User: The target is methylated-DNA--[protein]-cysteine S-methyltransferase: MNLKGTKFQIKVWNYLKKIPKGEIRTYLQVAKAIGKPKAHRAVANAIGKNPYAPKIPCHRVIRSDGGLGGYSGRGGIKTKLRLLRSEKVNI

The starting antibody Fv, numbered sequentially along each chain: VH: QVHLQQSGAELLRPGTSVKMSCKASGYTFDIGELGWTKQRPGHGLEWIGDILLLLDDVNYNEKFKGKATLTADKSSSTAYMQFSSLTSEDSAIYYCARRETSEDSPKYFDYWGQGTSVTVSS VL: DIILTQDELSNPVTSGESVSISCRSSKSLLSSNGNNRLNWFLQRPGQSPQLLIYLASNRASGVSDRFSGSGSGTDFTLEISRVKAEDVGVYYCQQYRSFPITFGGGTKLEIK

In silico complex, binder last:
């Protein structure tokens, strides 16, 4: 799959592809994983601009306080919750 | 401002059924989650199940499958739990508690109803 | 099923003292996002449960800073500083790492 976006966006999206089904990460964990621990807002923006949902699983990223965060794919937060539920994530 | 108002105490005979209610206000009911918990004197707290209203999906504790039925009426913002084939072991206080399913809020049972006391007399 | 074990407090607590309440889990409550799926509740006499702590260490809205939670994996602690009469009741830990959701047996706090 050839990803189209900024270098930063593509770095974020490539990491998201590695999150296994049934697992979740926080926005901060994503920022740390790509070597940019101070860029968690920019990471959240890149995740929110993911045009490849759900193939690139942005639904697997939630807030550190337990909030769902947004979902950029069709159906918004309802779709995010359905995807997580189908993957047996207890949130 | 969030409020869960449960139906009143019930005195029932063995072998009958009961349907108790939990009316929600002060938040968006249709996308929330409501859980039900049993408390018998001396037995602590026991999770019965929950209903996720956004997906119309119910999870039951296996112990209560066939015993409990969870439903909801979104137009009245009311959740229901029905218990069948009552025995003295069903004498307890039953609580409903909500869990918000929003972008910004933690999703934990942060608001509880006042409880419905059920007494099954032999 | 995940079993949560809570120890009893051996004696009533003197007002103003600090107390620790333990909760041990038969399986790890740590999820892949680094969060421990463990809550603490207080049930005061004649009342419904009140959420105190979520995700093992976060105070719920409106909960006094005298309450703090700690621990990870299988061992968790609720600390109560400067215990007051209003803290009397039963403290429950709850896990939601796996279904069915389960509670500890409760720890009763009494003041002498």
């Amino acid at each position: 799959m050839n990803l189209k976006g900024t270098k930063f966006q593509i770095k974020v999206w490539n990491y998201l592809k590695k999150i296994p089904k049934g697992e979740i990460r926080t926005y901060l964990q994503v920022a740390k994983a790509i070597g940019k621990p101070k860029a968690h807002r920019a990471v959240a923006n890149a995740i929110g601009k993911n045009p490849y949902a759900p193939k690139i699983p942005c639904h697997r990223v939630i807030r550190s306080d337990g909030g769902l965060g947004g979902y950029s794919g069709r159906g918004g937060i309802k779709t995010k919750l359905r995807l997580l539920r189908s993957e047996k994530v207890n949130i | 401002q969030v409020h869960l108002q449960q139906s009143g105490a019930e005195l029932l005979r063995p072998g009958t059924s009961v349907k108790m209610s939990c009316k929600a206000s002060g938040y968006t009911f249709d996308i929330g989650e409501l859980g039900w918990t049993k408390q018998r004197p001396g037995h602590g707290l026991e999770w019965i199940g929950d209903i996720l209203l956004l997906l119309d999906d119910v999870n039951y504790n296996e112990k209560f499958k066939g015993k409990a039925t969870l439903t909801a009426d979104k137009s009245s913002s009311t959740a229901y739990m029905q218990f069948s084939s009552l025995t003295s072991e069903d004498s307890a206080i039953y609580y409903c508690a909500r869990r918000e399913t929003s972008e910004d809020s933690p999703k934990y049972f942060d608001y509880w109803g006042q409880g419905t006391s059920v007494t099954v007399s032999s | 099923d995940i079993i949560l074990t809570q120890d009893e407090l051996s004696n009533p607590v003197t007002s103003g003292e600090s107390v620790s309440i333990s909760c041990r889990s038969s399986k790890s409550l740590l999820s892949s996002n680094g969060n421990n799926r463990l809550n603490w509740f207080l049930q005061r006499p004649g009342q419904s449960p009140q959420l105190l702590i979520y995700l093992a260490s976060n105070r719920a809205s409106g909960v006094s800073d005298r309450f703090s939670g700690s621990g990870s994996g299988t061992d968790f602690t609720l600390e109560i500083s400067r215990v007051k009469a209003e803290d009397v009741g039963v403290y429950y830990c709850q896990q939601y790492r796996s279904f069915p959701i389960t509670f500890g047996g409760g720890t009763k706090l009494e003041i002498k």

Model: All structures and binding effects here come from computation rather than measurement.

User: What do VH L55→P, VL N33→A and VL R37→N do to affinity?

Model: They lower it, as predicted, and the variant has no reliable pose. In the parent, VH L55 lies against target K78, L81 and R82, VL N33 hydrogen-bonds to I24 and Q29, and VL R37 to N90's backbone. Several supports change together, so none takes the blame alone.

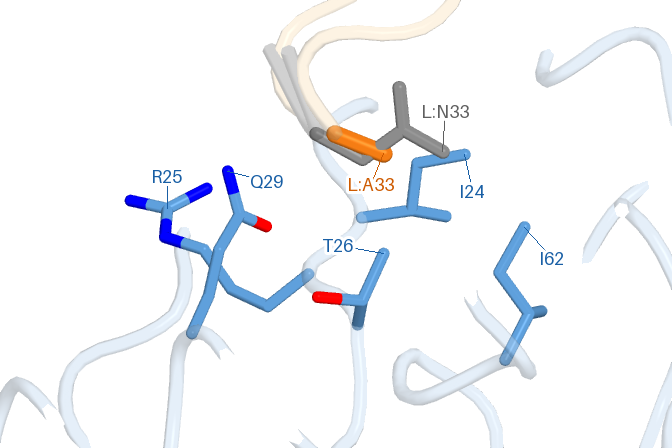
VL N33→A near target I24, R25, T26 and Q29, with the old side chain gray, the new orange and the target blue. Throughout, dashed lines are the polar contacts of just the one model drawn; the text goes by what most predictions agree on, which may be fewer bonds.

User: Would VH P106→A, VL N33→D and VL I101→L make the binder better?

Model: Probably, yes, and this variant becomes the parent. VH A106 rests on target G66, which proline only grazed. VL D33 gives up target T26 and Q29 but keeps I24 and R25, whose positive charge may suit an acid. VL 101 makes no steady contact either way, while VL N35 gains a hydrogen bond to target S64's backbone. The credit cannot be divided.

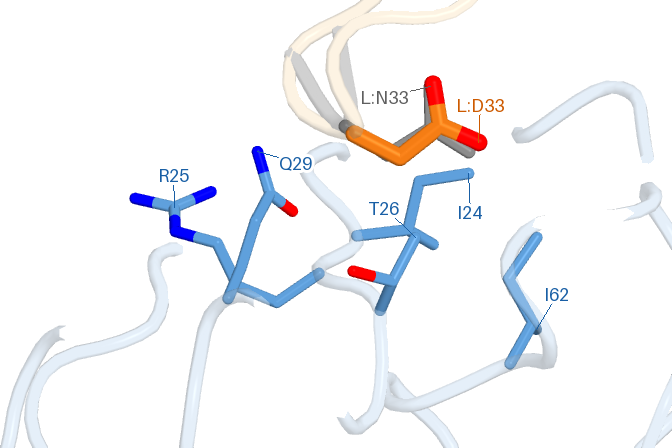
VL N33→D near target I24, R25, T26 and Q29.

User: How does VH A106→G with VL N35→I stack up against the parent?

Model: Behind it, by prediction. Glycine lacks the methyl group and only skims target G66. Isoleucine still touches target S64 but has no polar group to bond with its backbone. A salt bridge from VH D50 to target R85 also goes.

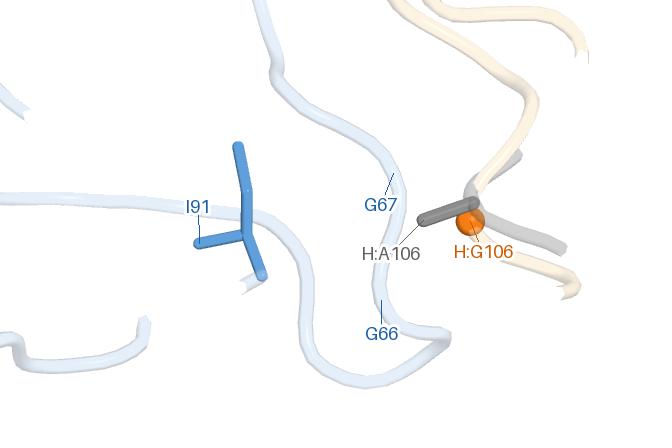
VH A106→G near target G66, G67 and I91.

User: What does VH S105→Q do to affinity?

Model: Nothing meaningful; predicted affinity holds steady. Serine grazes target G67, and the longer glutamine also reaches R63 and D65 without engaging them firmly.

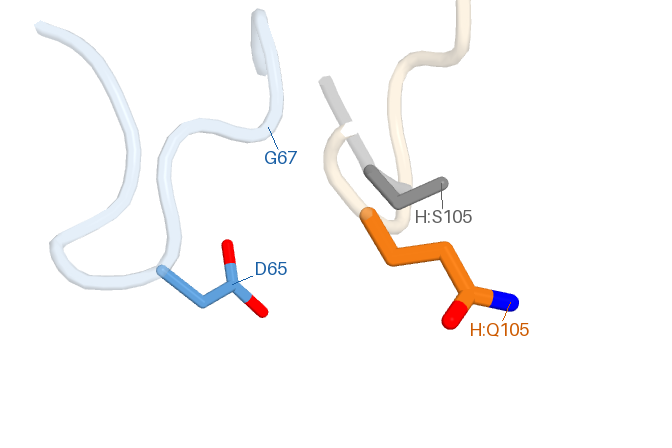
VH S105→Q near target D65 and G67.

User: Would VH E103→Q and VL R97→N improve the binder?

Model: Probably not; it looks worse. VH Q103 keeps the backbone bond with target G69 but loses I77. The backbone bond from VL 97 to target N90 fades, and VL R37 and Y96 leave target I91, suggesting a looser hold on the target's tail.

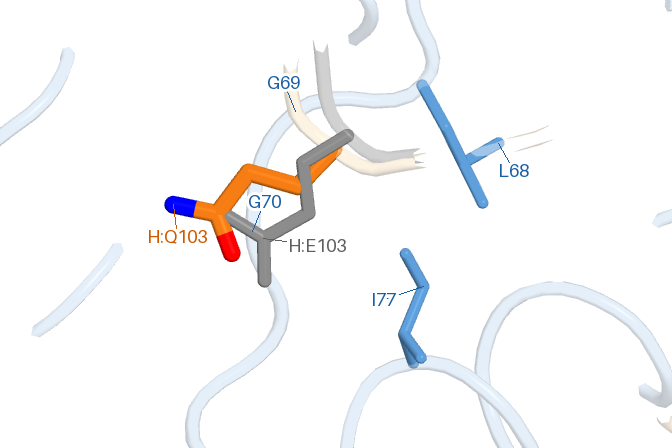
VH E103→Q near target L68, G69, G70 and I77.

User: Where does a variant with VH L52→P, VH S105→F and VL G34→Y stand?

Model: Far behind the parent in predicted binding. VH L52 lies against target R85, whereas proline hardly reaches it and may distort CDR-H2. The new rings add bulk without grip: VH F105 only brushes target G66 and G67, and VL Y34 brushes Q29.

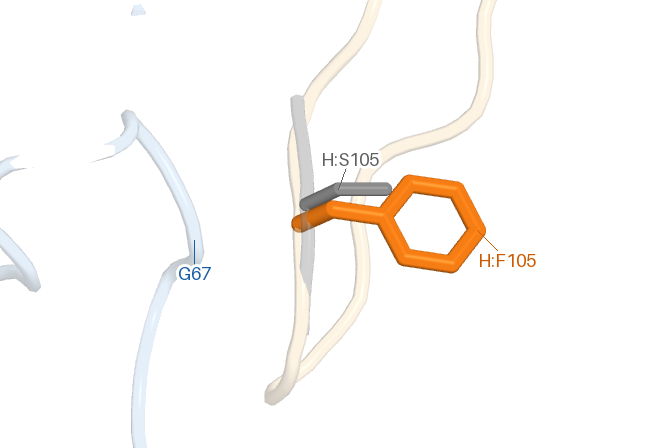
VH S105→F near target G67.

User: How do VH D57→Q and VH A106→D affect affinity?

Model: They lower it sharply in the prediction, leaving no dependable pose. Neutral glutamine cannot replace VH D57's salt bridge to target R85. Aspartate brings charge to where VH A106 meets target G66, next to acidic D65. Either could be costly.

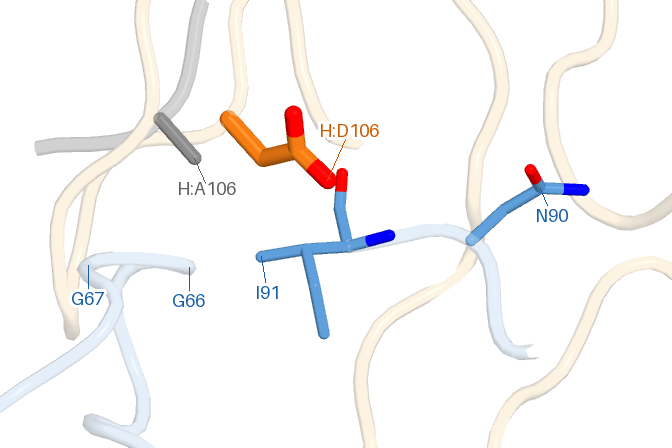
VH A106→D, overlaid on the parent's pose, near target G66, G67, N90 and I91.

User: Would VH T28→S help?

Model: Probably not; it looks unchanged. Neither residue makes lasting target contact at this CDR-H1 position.

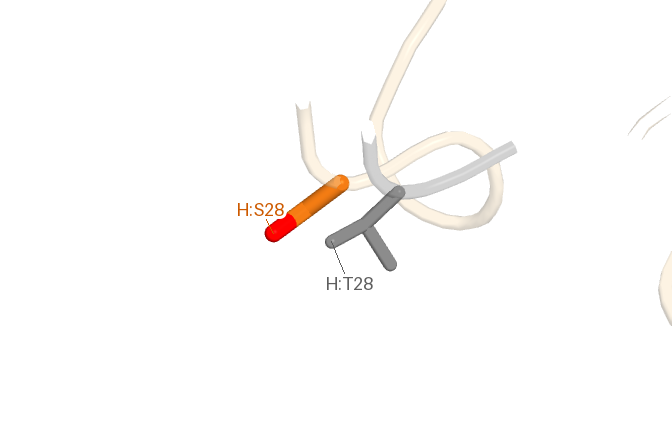
VH T28→S, with no target residue close enough to draw.

User: How does VH Y108→E with VL F99→L compare with the parent?

Model: It is predicted to fall far behind, with no trustworthy pose. In the parent, VH Y108 grazes target I91 and VL F99 lies against N90. Losing both rings may remove support for the target's tail or unsettle the antibody's own loops.

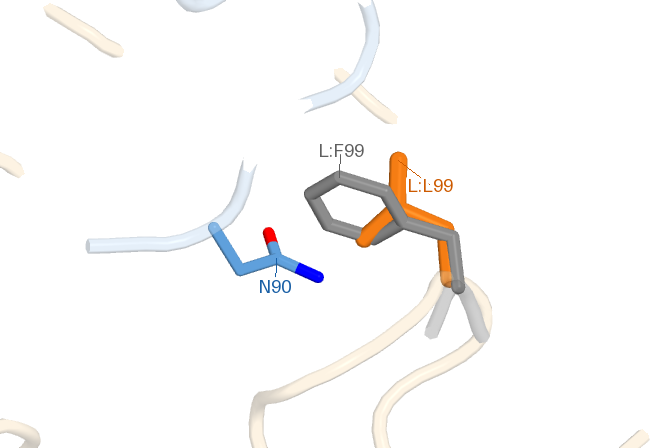
VL F99→L, overlaid on the parent's pose, near target N90.

User: What happens to affinity with VH F109→K?

Model: Predicted affinity rises, and this variant becomes the parent. Neither residue holds the target, so the effect seems indirect, perhaps through a shift of the loops. VH I31 now meets target I77, VH L52 meets L81, and VH D57's backbone bonds to R85. Meanwhile VH L54 and L55 leave target K78, and VH L55 also leaves L81.

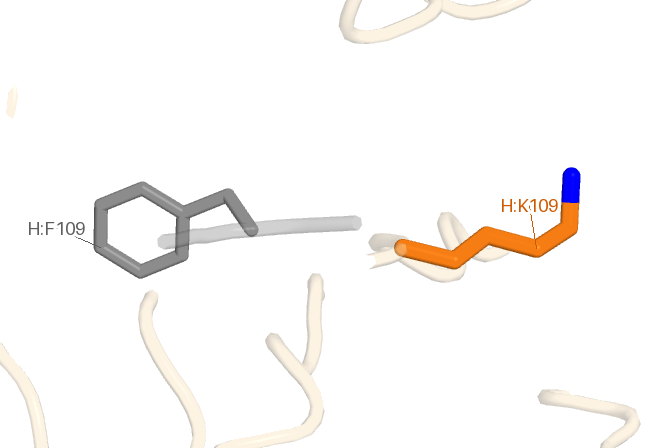
VH F109→K, with the old binder overlaid on the new pose and no target residue close enough to draw.

User: Would VH L52→Q, VH V58→D and VL D33→Y make a better binder?

Model: Probably not; it looks far worse, and its pose is uncertain. Polar glutamine replaces VH L52, which nestles against target L81, R82 and R85. VH V58 only skims target R85, while tyrosine may crowd VL D33's spot beside target I24. Their separate effects are unknown.

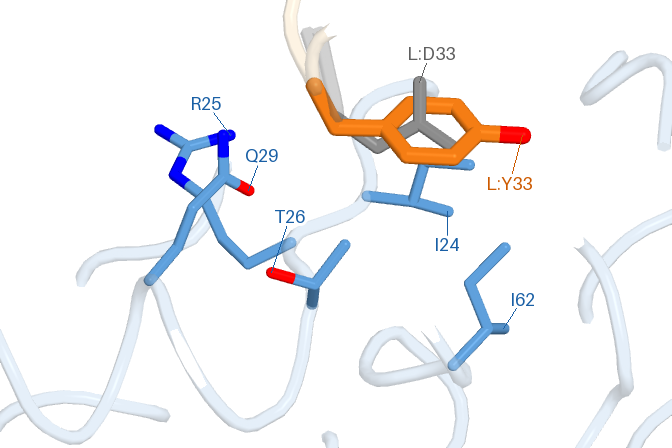
VL D33→Y near target I24, R25, T26 and Q29.

User: How does VL S32→F with VL L101→Y stack up?

Model: Far behind the parent, as modelled. Phenylalanine lacks the hydroxyl that bonds to target I24's backbone. VL Y101 gains a hydrogen bond to target N90 and VH D30 a salt bridge to K78, but VH D57 loses its bonds to R85. The new contacts apparently fail to repay the losses.

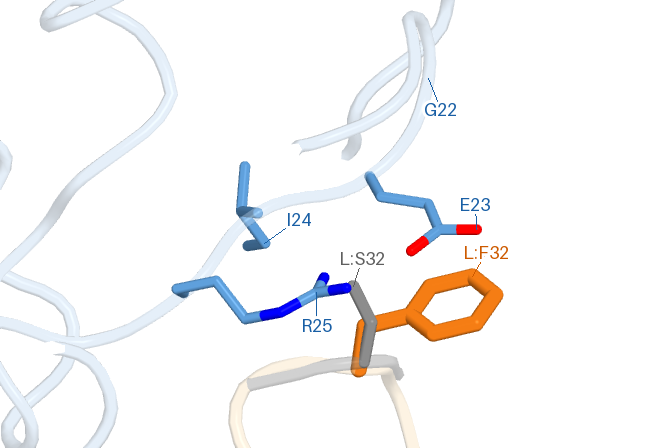
VL S32→F near target G22, E23, I24 and R25.

User: What do VH S105→T, VL S32→N and VL S98→N do to affinity?

Model: They are expected to lower it. In this parent, VH S105 hydrogen-bonds to target D65's side chain and backbone, but branched threonine only grazes it. VL N32 preserves serine's contacts and VL 98 has no steady ones, so the loss at target D65 is the likeliest visible cause.

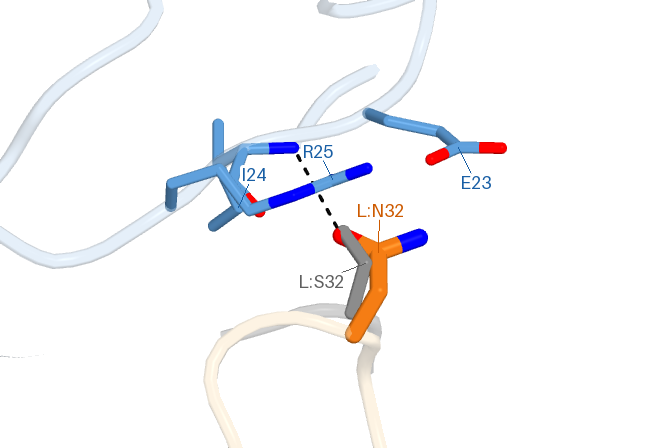
VL S32→N near target E23, I24 and R25.

User: Would VH T101→Y and VL S98→T improve things?

Model: Probably, yes, and both carry into the new parent. VH T101 merely brushes target L68, whereas tyrosine hydrogen-bonds to R63 and D65 and lies against D65 and G67. VH E103 loses contact with target G69 and I77. VL 98 still has no steady contact, so tyrosine plausibly drives the gain, though it is not tried alone.

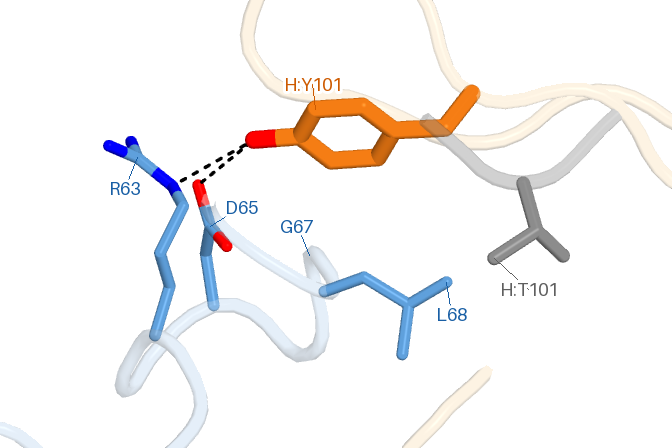
VH T101→Y near target R63, D65, G67 and L68.

User: Where do VH R99→K, VH D110→Y and VL R97→L leave the binder?

Model: Roughly level with the parent in predicted binding, so they are not kept. None of these positions grips the target before or after. VH Y101 trades its bonds to target R63 and D65 for contact with L81 and I91, and VH S102 gains a backbone bond with L68, perhaps compensating.

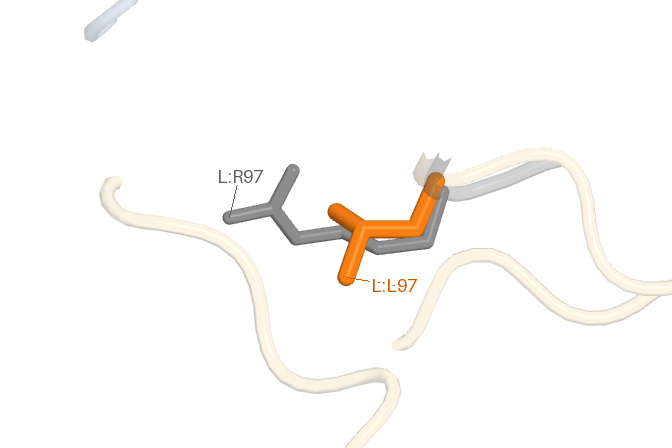
VL R97→L, with no target residue close enough to draw.

User: What does VL R97→L do by itself?

Model: Nothing meaningful; computed affinity holds steady. Both residues only skim target N90, so this parent seems not to need the charge.

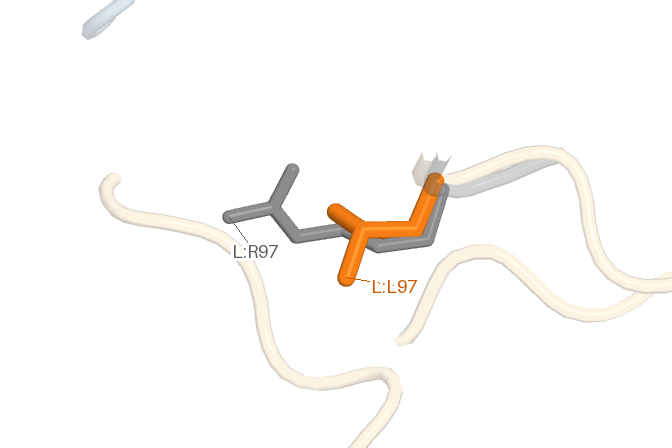
VL R97→L alone, with no target residue close enough to draw.

User: Would VH K107→Y make the binder better?

Model: Probably not; it looks worse. Neither residue makes steady contact, but VH Y101 shifts from target R63 and D65 toward L81, and VH E103 regains I77. The triple variant above loses the same bonds without penalty, so contacts explain this only partly.

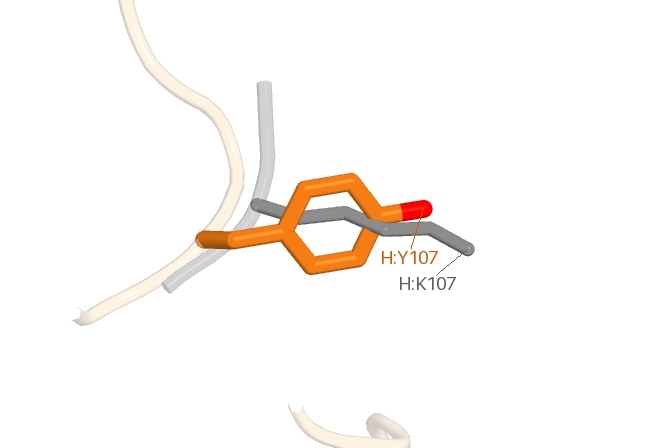
VH K107→Y, with no target residue close enough to draw.

User: How does VH L55→E compare with the parent?

Model: Roughly level by prediction, so leucine stays. Nonpolar contact with target R82 becomes a salt bridge, apparently an even trade.

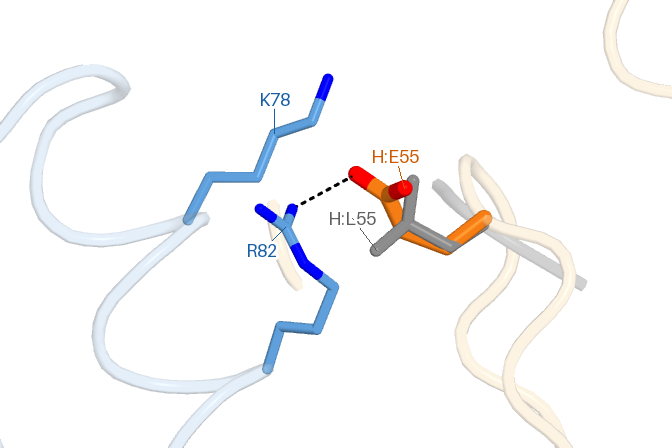
VH L55→E near target K78 and R82.

User: Which design is best overall?

Model: The last parent, carrying VH T101→Y, P106→A and F109→K with VL N33→D, S98→T and I101→L. It has a confident pose and is predicted to bind far better than the start: VH: QVHLQQSGAELLRPGTSVKMSCKASGYTFDIGELGWTKQRPGHGLEWIGDILLLLDDVNYNEKFKGKATLTADKSSSTAYMQFSSLTSEDSAIYYCARREYSEDSAKYKDYWGQGTSVTVSS VL: DIILTQDELSNPVTSGESVSISCRSSKSLLSSDGNNRLNWFLQRPGQSPQLLIYLASNRASGVSDRFSGSGSGTDFTLEISRVKAEDVGVYYCQQYRTFPLTFGGGTKLEIK

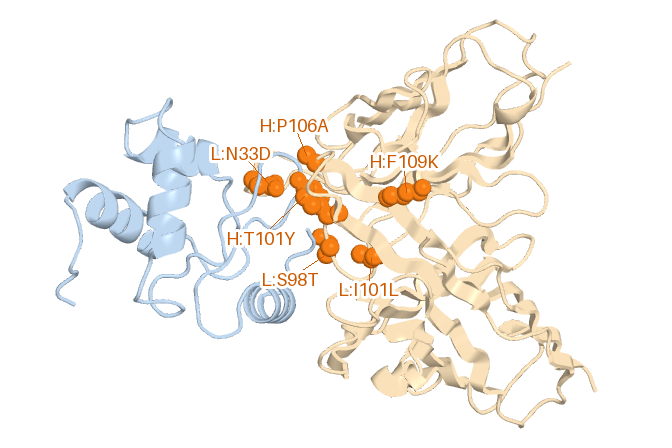
The final complex, target pale blue and binder pale orange, with side chains changed from the start as orange spheres.

User: What does this target want from a binder?

Model: The predictions favor acids and nonpolar side chains along its basic helix. VH E33, D50 and D57 form salt bridges with target R85, while VH I31, L52, L54 and L55 cover I77, K78, R82 and R85. Glutamate also serves at VH 55.

At the target's R63–G67 loop, they favor side chains that hydrogen-bond, namely VH Y101, VH Y108 and VL N35, with alanine at VH 106. Small polar VL S32 and D33 suit target E23–R25, and VL R37, Y96 and F99 hold the K88–I91 tail. Away from the contacts, lysine is favored over phenylalanine at VH 109.

The predictions disfavor tyrosine at VH 107. With less certainty, because these mutations come in groups, they also disfavor proline in CDR-H2, bulky rings at VL 32–34, removing VH L52 or D57, and losing the rings at VH 108 and VL 99.